The target is a bacterial NIPSNAP protein.

Target sequence: MPFLVRAFPVLPGKENQLRQMATELAGPRTESVGGFYRNLGVSHESWFLQKTPQGDFIIVITQIDNAEKRAEEYAVRDDGFTEWFKARVRSLSGIDPDTQPLGPPTEQIFEWKPR

Starting nanobody, numbered sequentially rather than by an antibody scheme: QVQLQESGGGLVMTGGSLRLSCAVSGRAFDSLVVAWFRQAPGKEREFVSGMLVGWGSTYSADSVKDRFTISRDKTKNTVYLQMNSLKPEDTAVYYCAASENYGAFFEGKPSEFDYWGQGTQVTVSS

In silico complex, binder last:
Amino acid sequence: MPFLVRAFPVLPGKENQLRQMATELAGPRTESVGGFYRNLGVSHESWFLQKTPQGDFIIVITQIDNAEKRAEEYAVRDDGFTEWFKARVRSLSGIDPDTQPLGPPTEQIFEWKPR
Amino acid sequence: QVQLQESGGGLVMTGGSLRLSCAVSGRAFDSLVVAWFRQAPGKEREFVSGMLVGWGSTYSADSVKDRFTISRDKTKNTVYLQMNSLKPEDTAVYYCAASENYGAFFEGKPSEFDYWGQGTQVTVSS
């Protein structure tokens, strides 16, 4: 049930490479990323690119239990797919997923649901 | 508001290393963009490396990205520039700068930064 919502910077000039990563995850890497998310307890993840005149962010929405524990597990994993994923995160966002995989925390301040 | 103090400059031989430090005063450290700029004699101030502190996201100029690494210590409110494999063309005054506007991280222009340190000299000899 819990959603983890994060925004990460997209480094200048990296939009096309980010879109290529998404295409690769939806195509030839679909089974690998499926296994990766399942192992981390992720039931849903979506990426939204927000473009602004002053810089771009990717907004990541993840449905996951115990996100802090799972982020620690992700940070120490070194299998081939995880290392590929982390390398893309580093080059596209400048973030080091081994040390700060979640970025600054967010707080849900409103939610509406149908009955 | 925000105050910056650089240290760690000096004279070093070609191929050597230095680590610059930028101590940032204030409780806003995690909300800042912090960047290193340098200015060689007769040249304009140029971007070296920058950090969106709250994310730990970093970005470096192509000319230095394989040799220089920007990092931070949140417990000391300090940003570092590790400079390896130094060359004579790296000789400059190095400035630490900060901005409260995240746009400064993406643009990397001196005009986007409101707070500046006094600079520290780095001299690389043959």
């Amino acid at each position: 049930m819990p959603f983890l919502v994060r925004a990460f910077p997209v480094l200048p000039g990296k939009e096309n490479q980010l879109r290529q990563m998404a295409t690769e995850l939806a195509g030839p890497r679909t089974e690998s990323v499926g296994g990766f998310y399942r192992n981390l307890g992720v039931s849903h993840e979506s990426w939204f690119l927000q473009k602004t005149p002053q810089g771009d962010f990717i907004i990541v929405i993840t449905q996951i239990d115990n996100a802090e524990k799972r982020a620690e597990e992700y940070a120490v994993r070194d299998d081939g797919f995880t290392e590929w994923f982390k390398a893309r995160v580093r080059s596209l966002s400048g973030i080091d997923p081994d040390t700060q995989p979640l970025g600054p925390p967010t707080e849900q301040i409103f939610e509406w649901k149908p009955r | 508001q925000v105050q910056l103090q650089e240290s760690g400059g000096g004279l070093v031989m070609t191929g050597g290393s230095l680590r610059l430090s930028c101590a940032v005063s204030g409780r806003a450290f995690d909300s800042l963009v912090v960047a290193w700029f340098r200015q060689a004699p007769g040249k304009e101030r140029e971007f070296v490396s920058g950090m969106l502190v709250g994310w730990g996201s970093t970005y470096s100029a192509d000319s230095v990205k394989d040799r220089f690494t920007i990092s931070r210590d949140k417990t000391k409110n300090t940003v570092y520039l590790q400079m390896n494999s130094l060359k004579p063309e790296d000789t400059a005054v190095y400035y630490c700068a900060a901005s409260e506007n995240y746009g400064a991280f993406f643009e990397g222009k001196p005009s986007e930064f409101d707070y500046w340190g006094q600079g520290t000299q780095v001299t690389v000899s043959s």

Every structure described here, and every gain, loss or tie in binding, is computed rather than measured.

## Trial 1: Ser57 in CDR2

p.Ser57Ala on the target: probable wash. The binder's Ser57 forms a hydrogen bond to the backbone of target Ser93. Alanine lacks the hydroxyl and only grazes target Pro9, Ser93, Gly94 and Ile95. The tie suggests that the bond is worth little on balance, provided the side chain stays small. The starting design remains the template, the best design so far, on which the next change is made.

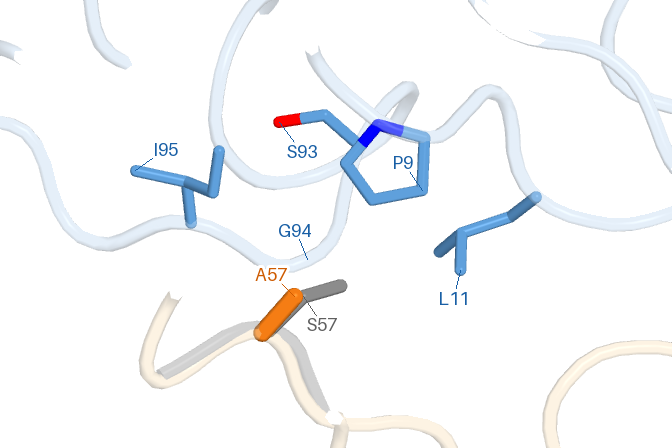
p.Ser57Ala, with the old side chain in gray, the new one in orange, and target Pro9, Leu11, Ser93, Gly94 and Ile95 in blue. Each close-up shows one of several predicted models, with close polar atoms joined by dashes; only those that persist from model to model count as bonds in the text.

## Trial 2: Gly54 in CDR2

All told, the p.Gly54Pro variant is predicted to bind the target much more strongly. The binder's backbone here hydrogen-bonds to target Gln100 both before and after, so no new contact explains the gain. Glycine is very flexible, whereas proline's ring restricts the backbone and may hold CDR2 in a shape ready to bind. Pro54 joins the template.

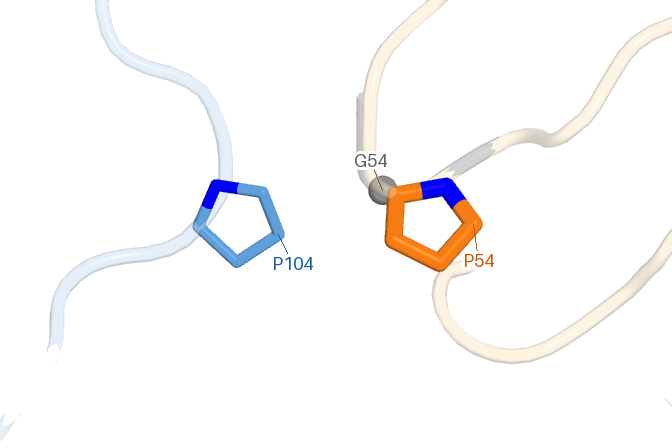
p.Gly54Pro beside target Pro104.

## Trial 3: Gly103 in CDR3

Predicted binding after p.Gly103Pro is far worse than that of the template. The binder's Gly103 just brushes target Gln54, and proline rests more fully against it. Closer contact therefore does not account for the result. This part of CDR3 may need a backbone shape that glycine can adopt and proline cannot, so stiffening a loop is no general recipe. Gly103 stays.

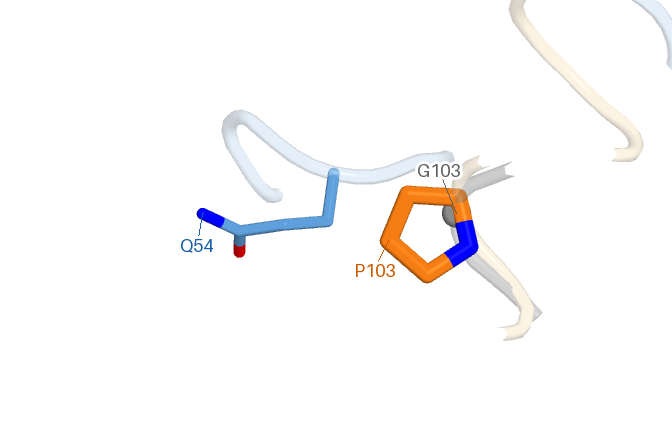
p.Gly103Pro beside target Gln54.

## Trial 4: Ser57 in CDR2

p.Ser57Met on the target: probable large impairment. Serine's hydrogen bond to the backbone of target Ser93 gives way to a complex that cannot be modelled reliably, so methionine's contacts are unknown. Since alanine also lacks the hydroxyl and is tolerated, the likelier problem is a long side chain in a cramped space. The change is dropped.

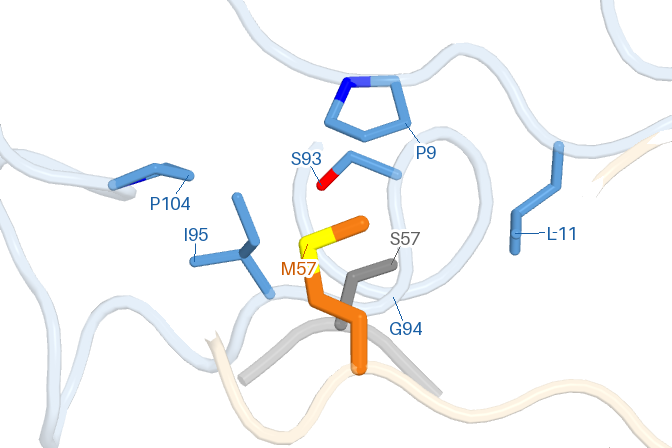
p.Ser57Met among target Pro9, Leu11, Ser93, Gly94, Ile95 and Pro104.

## Trial 5: Pro54 in CDR2

All told, the p.Pro54Val variant is expected to bind much more weakly. Valine leans against target Pro104, but the backbone hydrogen bond that proline makes to target Gln100 disappears. The two residues are similar in size and both nonpolar, which suggests that proline's value lies in how it shapes the loop. The template keeps Pro54.

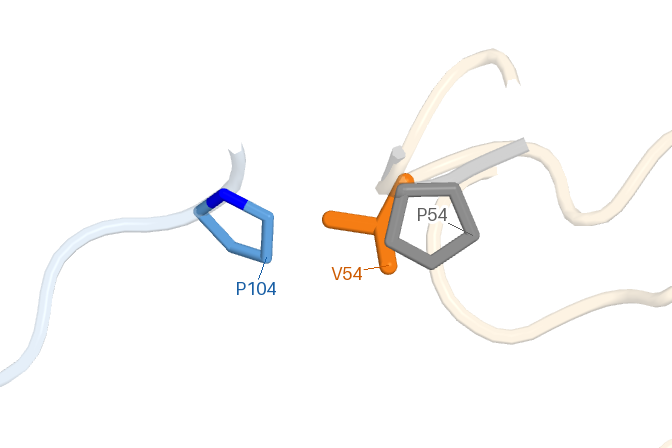
p.Pro54Val beside target Pro104.

## Trial 6: Gly103 in CDR3

Modelled binding after p.Gly103Asp falls far below that of the template. Glycine makes only glancing contact with target Gln54, and the aspartate variant has no dependable placement on the target. With two such different replacements faring badly, a reasonable inference is that this position needs glycine's backbone freedom or its lack of a side chain. Gly103 is retained.

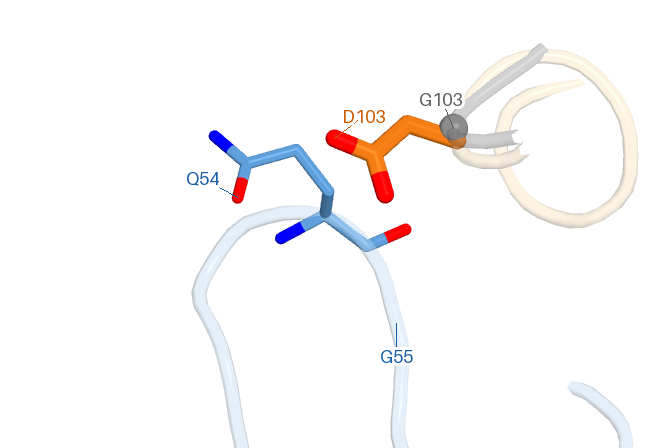
p.Gly103Asp laid onto the template's pose, near target Gln54 and Gly55.

## Trial 7: Gly56 in CDR2

p.Gly56Asp on the target: probable improvement. The binder's Gly56 only skims target Gly94 and Gln100, whereas aspartate settles against Gln100. Meanwhile Arg72, in the binder's framework, loses its hydrogen bond to that same glutamine. A short polar side chain is a natural neighbor for a glutamine amide, and the new contact appears to outweigh the lost one. Asp56 is carried forward.

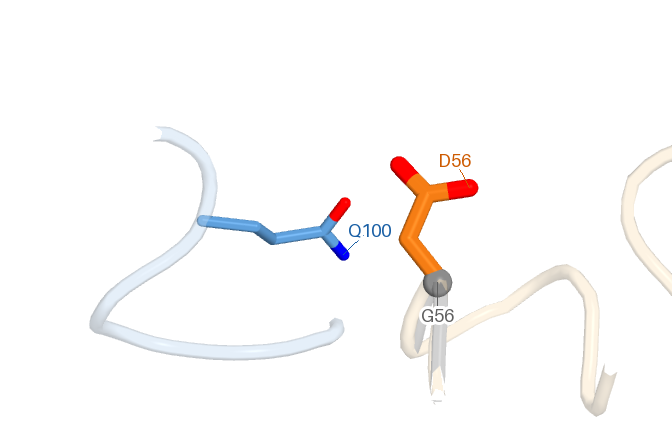
p.Gly56Asp beside target Gln100.

## Trial 8: Asp56 in CDR2

All told, the p.Asp56Ala variant is predicted to bind far more weakly. Alanine gives up aspartate's close fit against target Gln100 and, like the original glycine, hardly reaches Gly94 or Gln100. The binder's Tyr59 also loses contact with target Pro12. Merely having a side chain here is not enough, so the benefit seems to need aspartate's reach or its carboxylate. The template is unchanged.

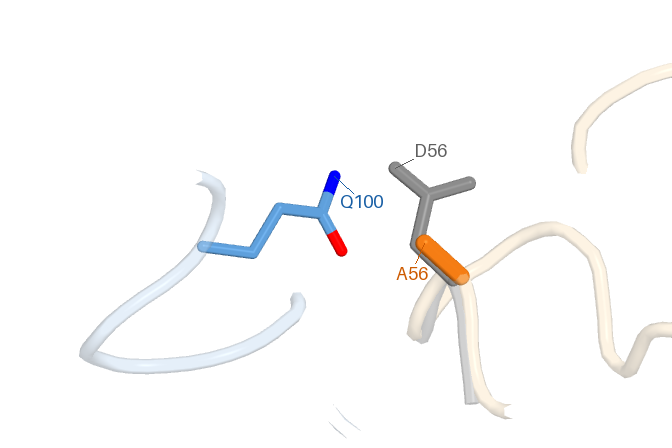
p.Asp56Ala beside target Gln100.

## Trial 9: Phe105 in CDR3

Computed binding after p.Phe105Trp is much worse than that of the template. The binder's Phe105 lies against target Leu11, a good hydrophobic pairing, and tryptophan does the same. The contacts leave the loss unexplained, although the larger double ring may fit less comfortably while gaining no new partner. Phe105 stays.

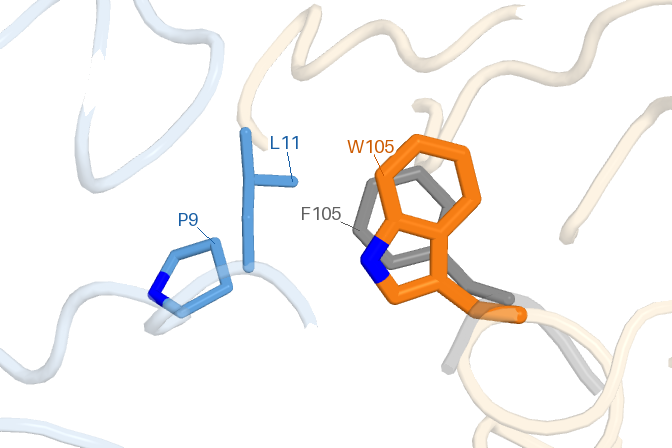
p.Phe105Trp near target Pro9 and Leu11.

## Trial 10: Phe105 in CDR3

p.Phe105Leu on the target: probable severe impairment. Leucine loses the contact with target Leu11 and finds no stable substitute. The surrounding loop seems to shift: the binder's Gly103 gains a backbone-to-backbone hydrogen bond with target Gln54, while its Phe106 leaves target Pro9 and Phe57 and picks up Pro12. With both larger and smaller hydrophobic residues faring badly, phenylalanine's particular shape probably helps seat CDR3. It remains in the template.

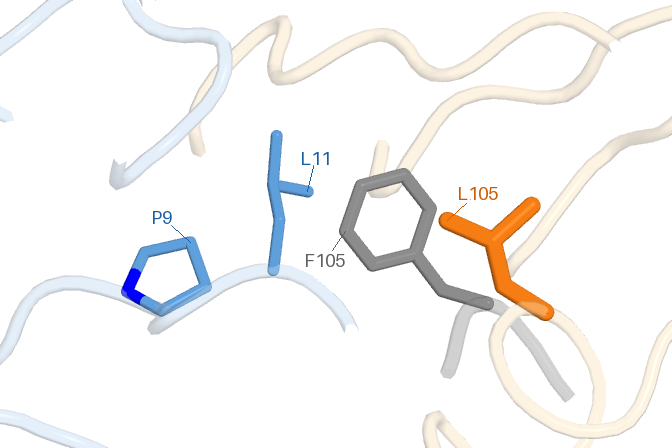
p.Phe105Leu near target Pro9 and Leu11.

## Trial 11: Phe106 in CDR3

All told, the p.Phe106Tyr variant is expected to bind much less tightly. The binder's Phe106 nestles against target Pro9, Gln54, Gly55 and Phe57. Tyrosine keeps Gln54 and Gly55, adds Pro12 and hydrogen-bonds to the backbone of target Asp56, but lets go of Pro9 and Phe57. The binder's own Asp56 also comes away from target Gln100. Accommodating the hydroxyl apparently moves the ring off its hydrophobic partners, a cost the new bond does not repay. The change is discarded.

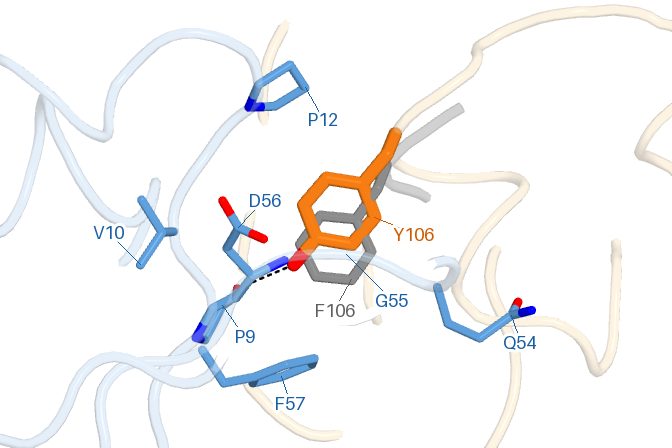
p.Phe106Tyr among target Pro9, Val10, Pro12, Gln54, Gly55, Asp56 and Phe57.

## Trial 12: Trp55 in CDR2

Predicted binding after p.Trp55His is far poorer than that of the template. The binder's Trp55 hydrogen-bonds to the backbone of target Ala7 and spreads across Ala7, Phe8, Pro9, Phe57, Ile95 and Pro104. With histidine, no trustworthy arrangement of the complex emerges. Histidine can also donate a hydrogen bond from its ring, but it is probably too small and polar to fill this hydrophobic site. Trp55 is kept.

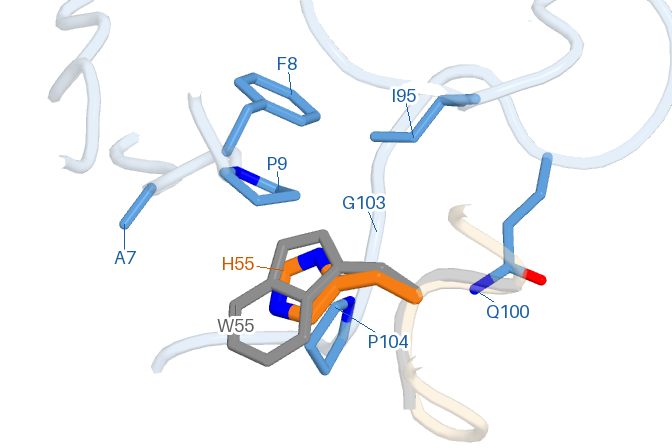
p.Trp55His laid onto the template's pose, among target Ala7, Phe8, Pro9, Ile95, Gln100, Gly103 and Pro104.

## Trial 13: Ser57 in CDR2

p.Ser57Asp on the target: probable major impairment. Where serine bonds to the backbone of target Ser93, the aspartate variant gives a model too uncertain to read contacts from. Aspartate is larger than serine, and its charge would be costly to bury near target Pro9 and Ile95. A snug site would explain both this result and the one for methionine. Ser57 stays.

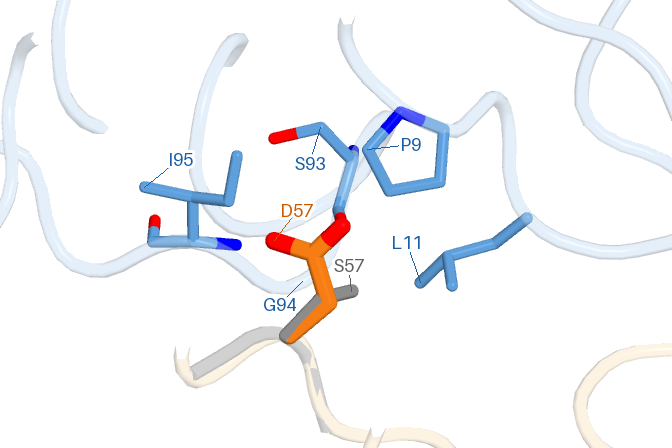
p.Ser57Asp laid onto the template's pose, among target Pro9, Leu11, Ser93, Gly94 and Ile95.

## Trial 14: Glu107 in CDR3

All told, the p.Glu107Lys variant is predicted to bind more strongly. The binder's Glu107 lightly touches target Pro53 and Gln54, while lysine lies firmly against Gln54. No salt bridge appears, so the gain may come from lysine's longer, flexible chain, though the reversed charge could also contribute. Lys107 enters the template, in whose model the binder's Asp56 also hydrogen-bonds to target Gln100.

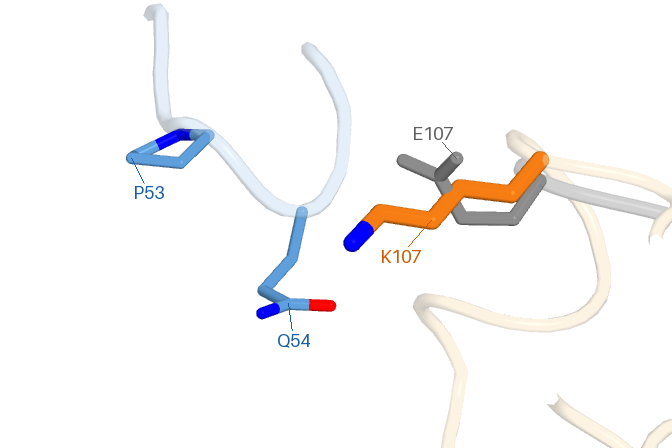
p.Glu107Lys beside target Pro53 and Gln54.

## Trial 15: Pro54 in CDR2

Expected binding after p.Pro54Gly, a return to the starting residue, is worse than that of the template. In this background, proline and glycine alike merely graze target Pro104. The differences lie nearby: the binder's Leu52 gains contact with target Phe57, and its Asp56 loses the hydrogen bond to target Gln100. This supports the idea that proline acts by positioning its neighbors, and it stays.

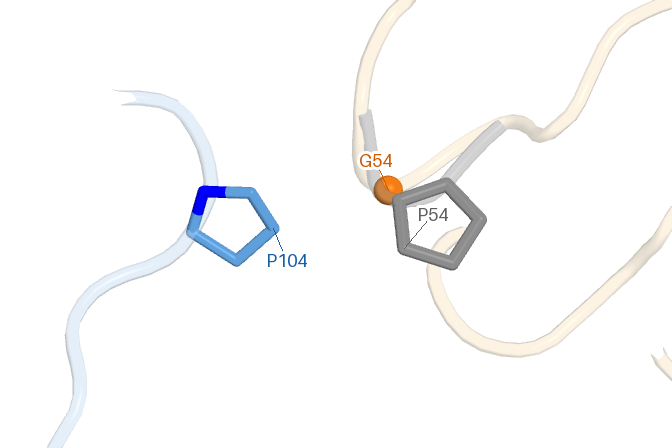
p.Pro54Gly beside target Pro104.

## Trial 16: Ser57 in CDR2

p.Ser57Thr on the target: probable large impairment. Threonine preserves the hydrogen bond to the backbone of target Ser93 and adds contact with Pro9 and Gly94, yet the binder's Asp56 loses its bond to target Gln100. The extra methyl group may be enough to nudge the loop out of place. Alanine ties without the Ser93 bond and threonine loses with it, so size seems to matter most here. The template keeps serine.

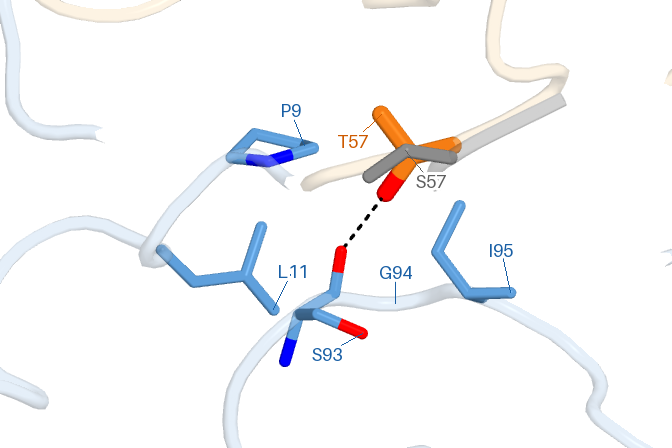
p.Ser57Thr among target Pro9, Leu11, Ser93, Gly94 and Ile95.

## Trial 17: Leu52 in CDR2

All told, the p.Leu52Val variant is computed to bind far more weakly. The binder's Leu52 rests on target Pro9, and the valine variant cannot be placed on the target with any assurance. Valine is also hydrophobic, but it is shorter and branches next to the backbone, so it may fall short of Pro9 or disturb the loop. Leu52 is retained.

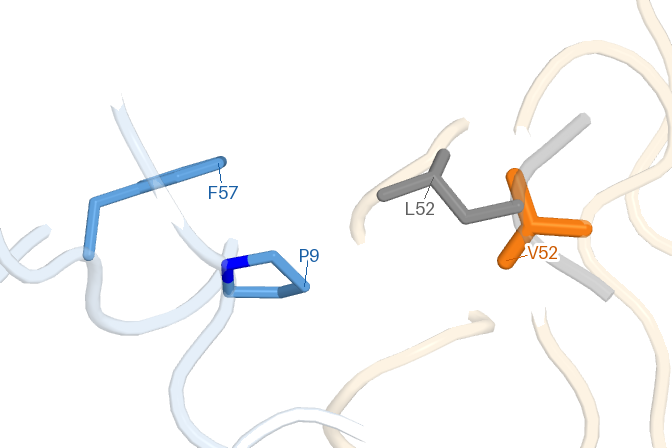
p.Leu52Val near target Pro9 and Phe57.

## Trial 18: Trp55 in CDR2

Predicted binding after p.Trp55Ile is much worse than that of the template. Isoleucine still meets target Pro9 and Pro104 and gains a backbone hydrogen bond to Gln100, but it loses the bond to Ala7 and the contacts with Ala7, Phe8, Phe57 and Ile95.

The effects spread. The binder's Ser57 and Tyr102 gain contact with target Ile95 and Gln54, respectively, while Leu52 leaves target Pro9, Asp56 loses its bond to target Gln100, and Lys107 leaves target Gln54. Neither a smaller aromatic ring nor an aliphatic chain stands in for tryptophan, which suggests that its broad ring anchors the interface. Trp55 stays.

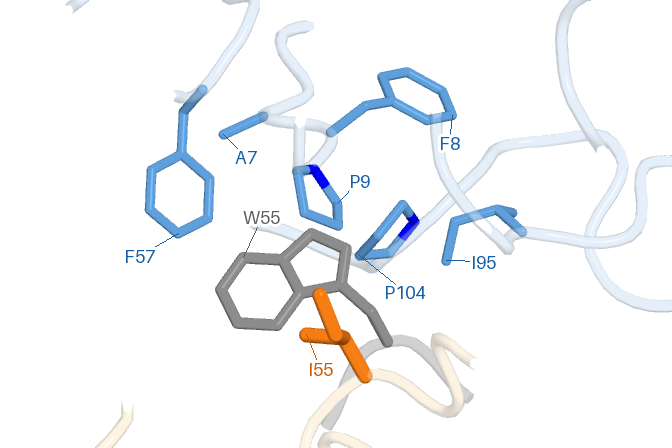
p.Trp55Ile among target Ala7, Phe8, Pro9, Phe57, Ile95 and Pro104.

## The resulting design

The best design overall is p.Gly54Pro+p.Gly56Asp+p.Glu107Lys. It is predicted to bind far better than the starting nanobody, and its interface is modelled with confidence.

Final sequence: QVQLQESGGGLVMTGGSLRLSCAVSGRAFDSLVVAWFRQAPGKEREFVSGMLVPWDSTYSADSVKDRFTISRDKTKNTVYLQMNSLKPEDTAVYYCAASENYGAFFKGKPSEFDYWGQGTQVTVSS

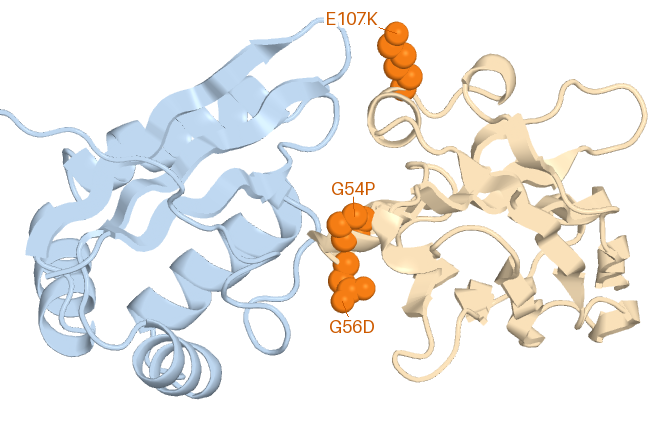
The whole final complex, with the target in pale blue, the binder in pale orange and the side chains that differ from the start as orange spheres.

## What this target wants

The predictions favor a closely fitted hydrophobic core around target Pro9. The binder's Trp55 covers the patch formed by target Ala7, Phe8, Pro9, Phe57, Ile95 and Pro104 and bonds to the Ala7 backbone. Leu52 and Phe106 also close in on Pro9, and Phe105 covers target Leu11. Binder Tyr59, against target Leu11 and Pro12, and Thr58, bonded backbone to backbone with target Gly94, complete this surface, though neither is varied in these trials.

Around that core, the predictions favor proline at binder position 54 and glycine at 103, probably for loop shape, and a residue as small as serine or alanine at 57. The modelled side-chain gains come at the polar edges, with aspartate at 56 facing target Gln100 and lysine at 107 facing target Gln54.

They argue against shrinking Leu52 or Trp55, resizing Phe105, adding a hydroxyl to Phe106 or enlarging Ser57. Even a conservative swap that adds a contact or a hydrogen bond can lower predicted binding, often while neighboring residues lose their hold on the target.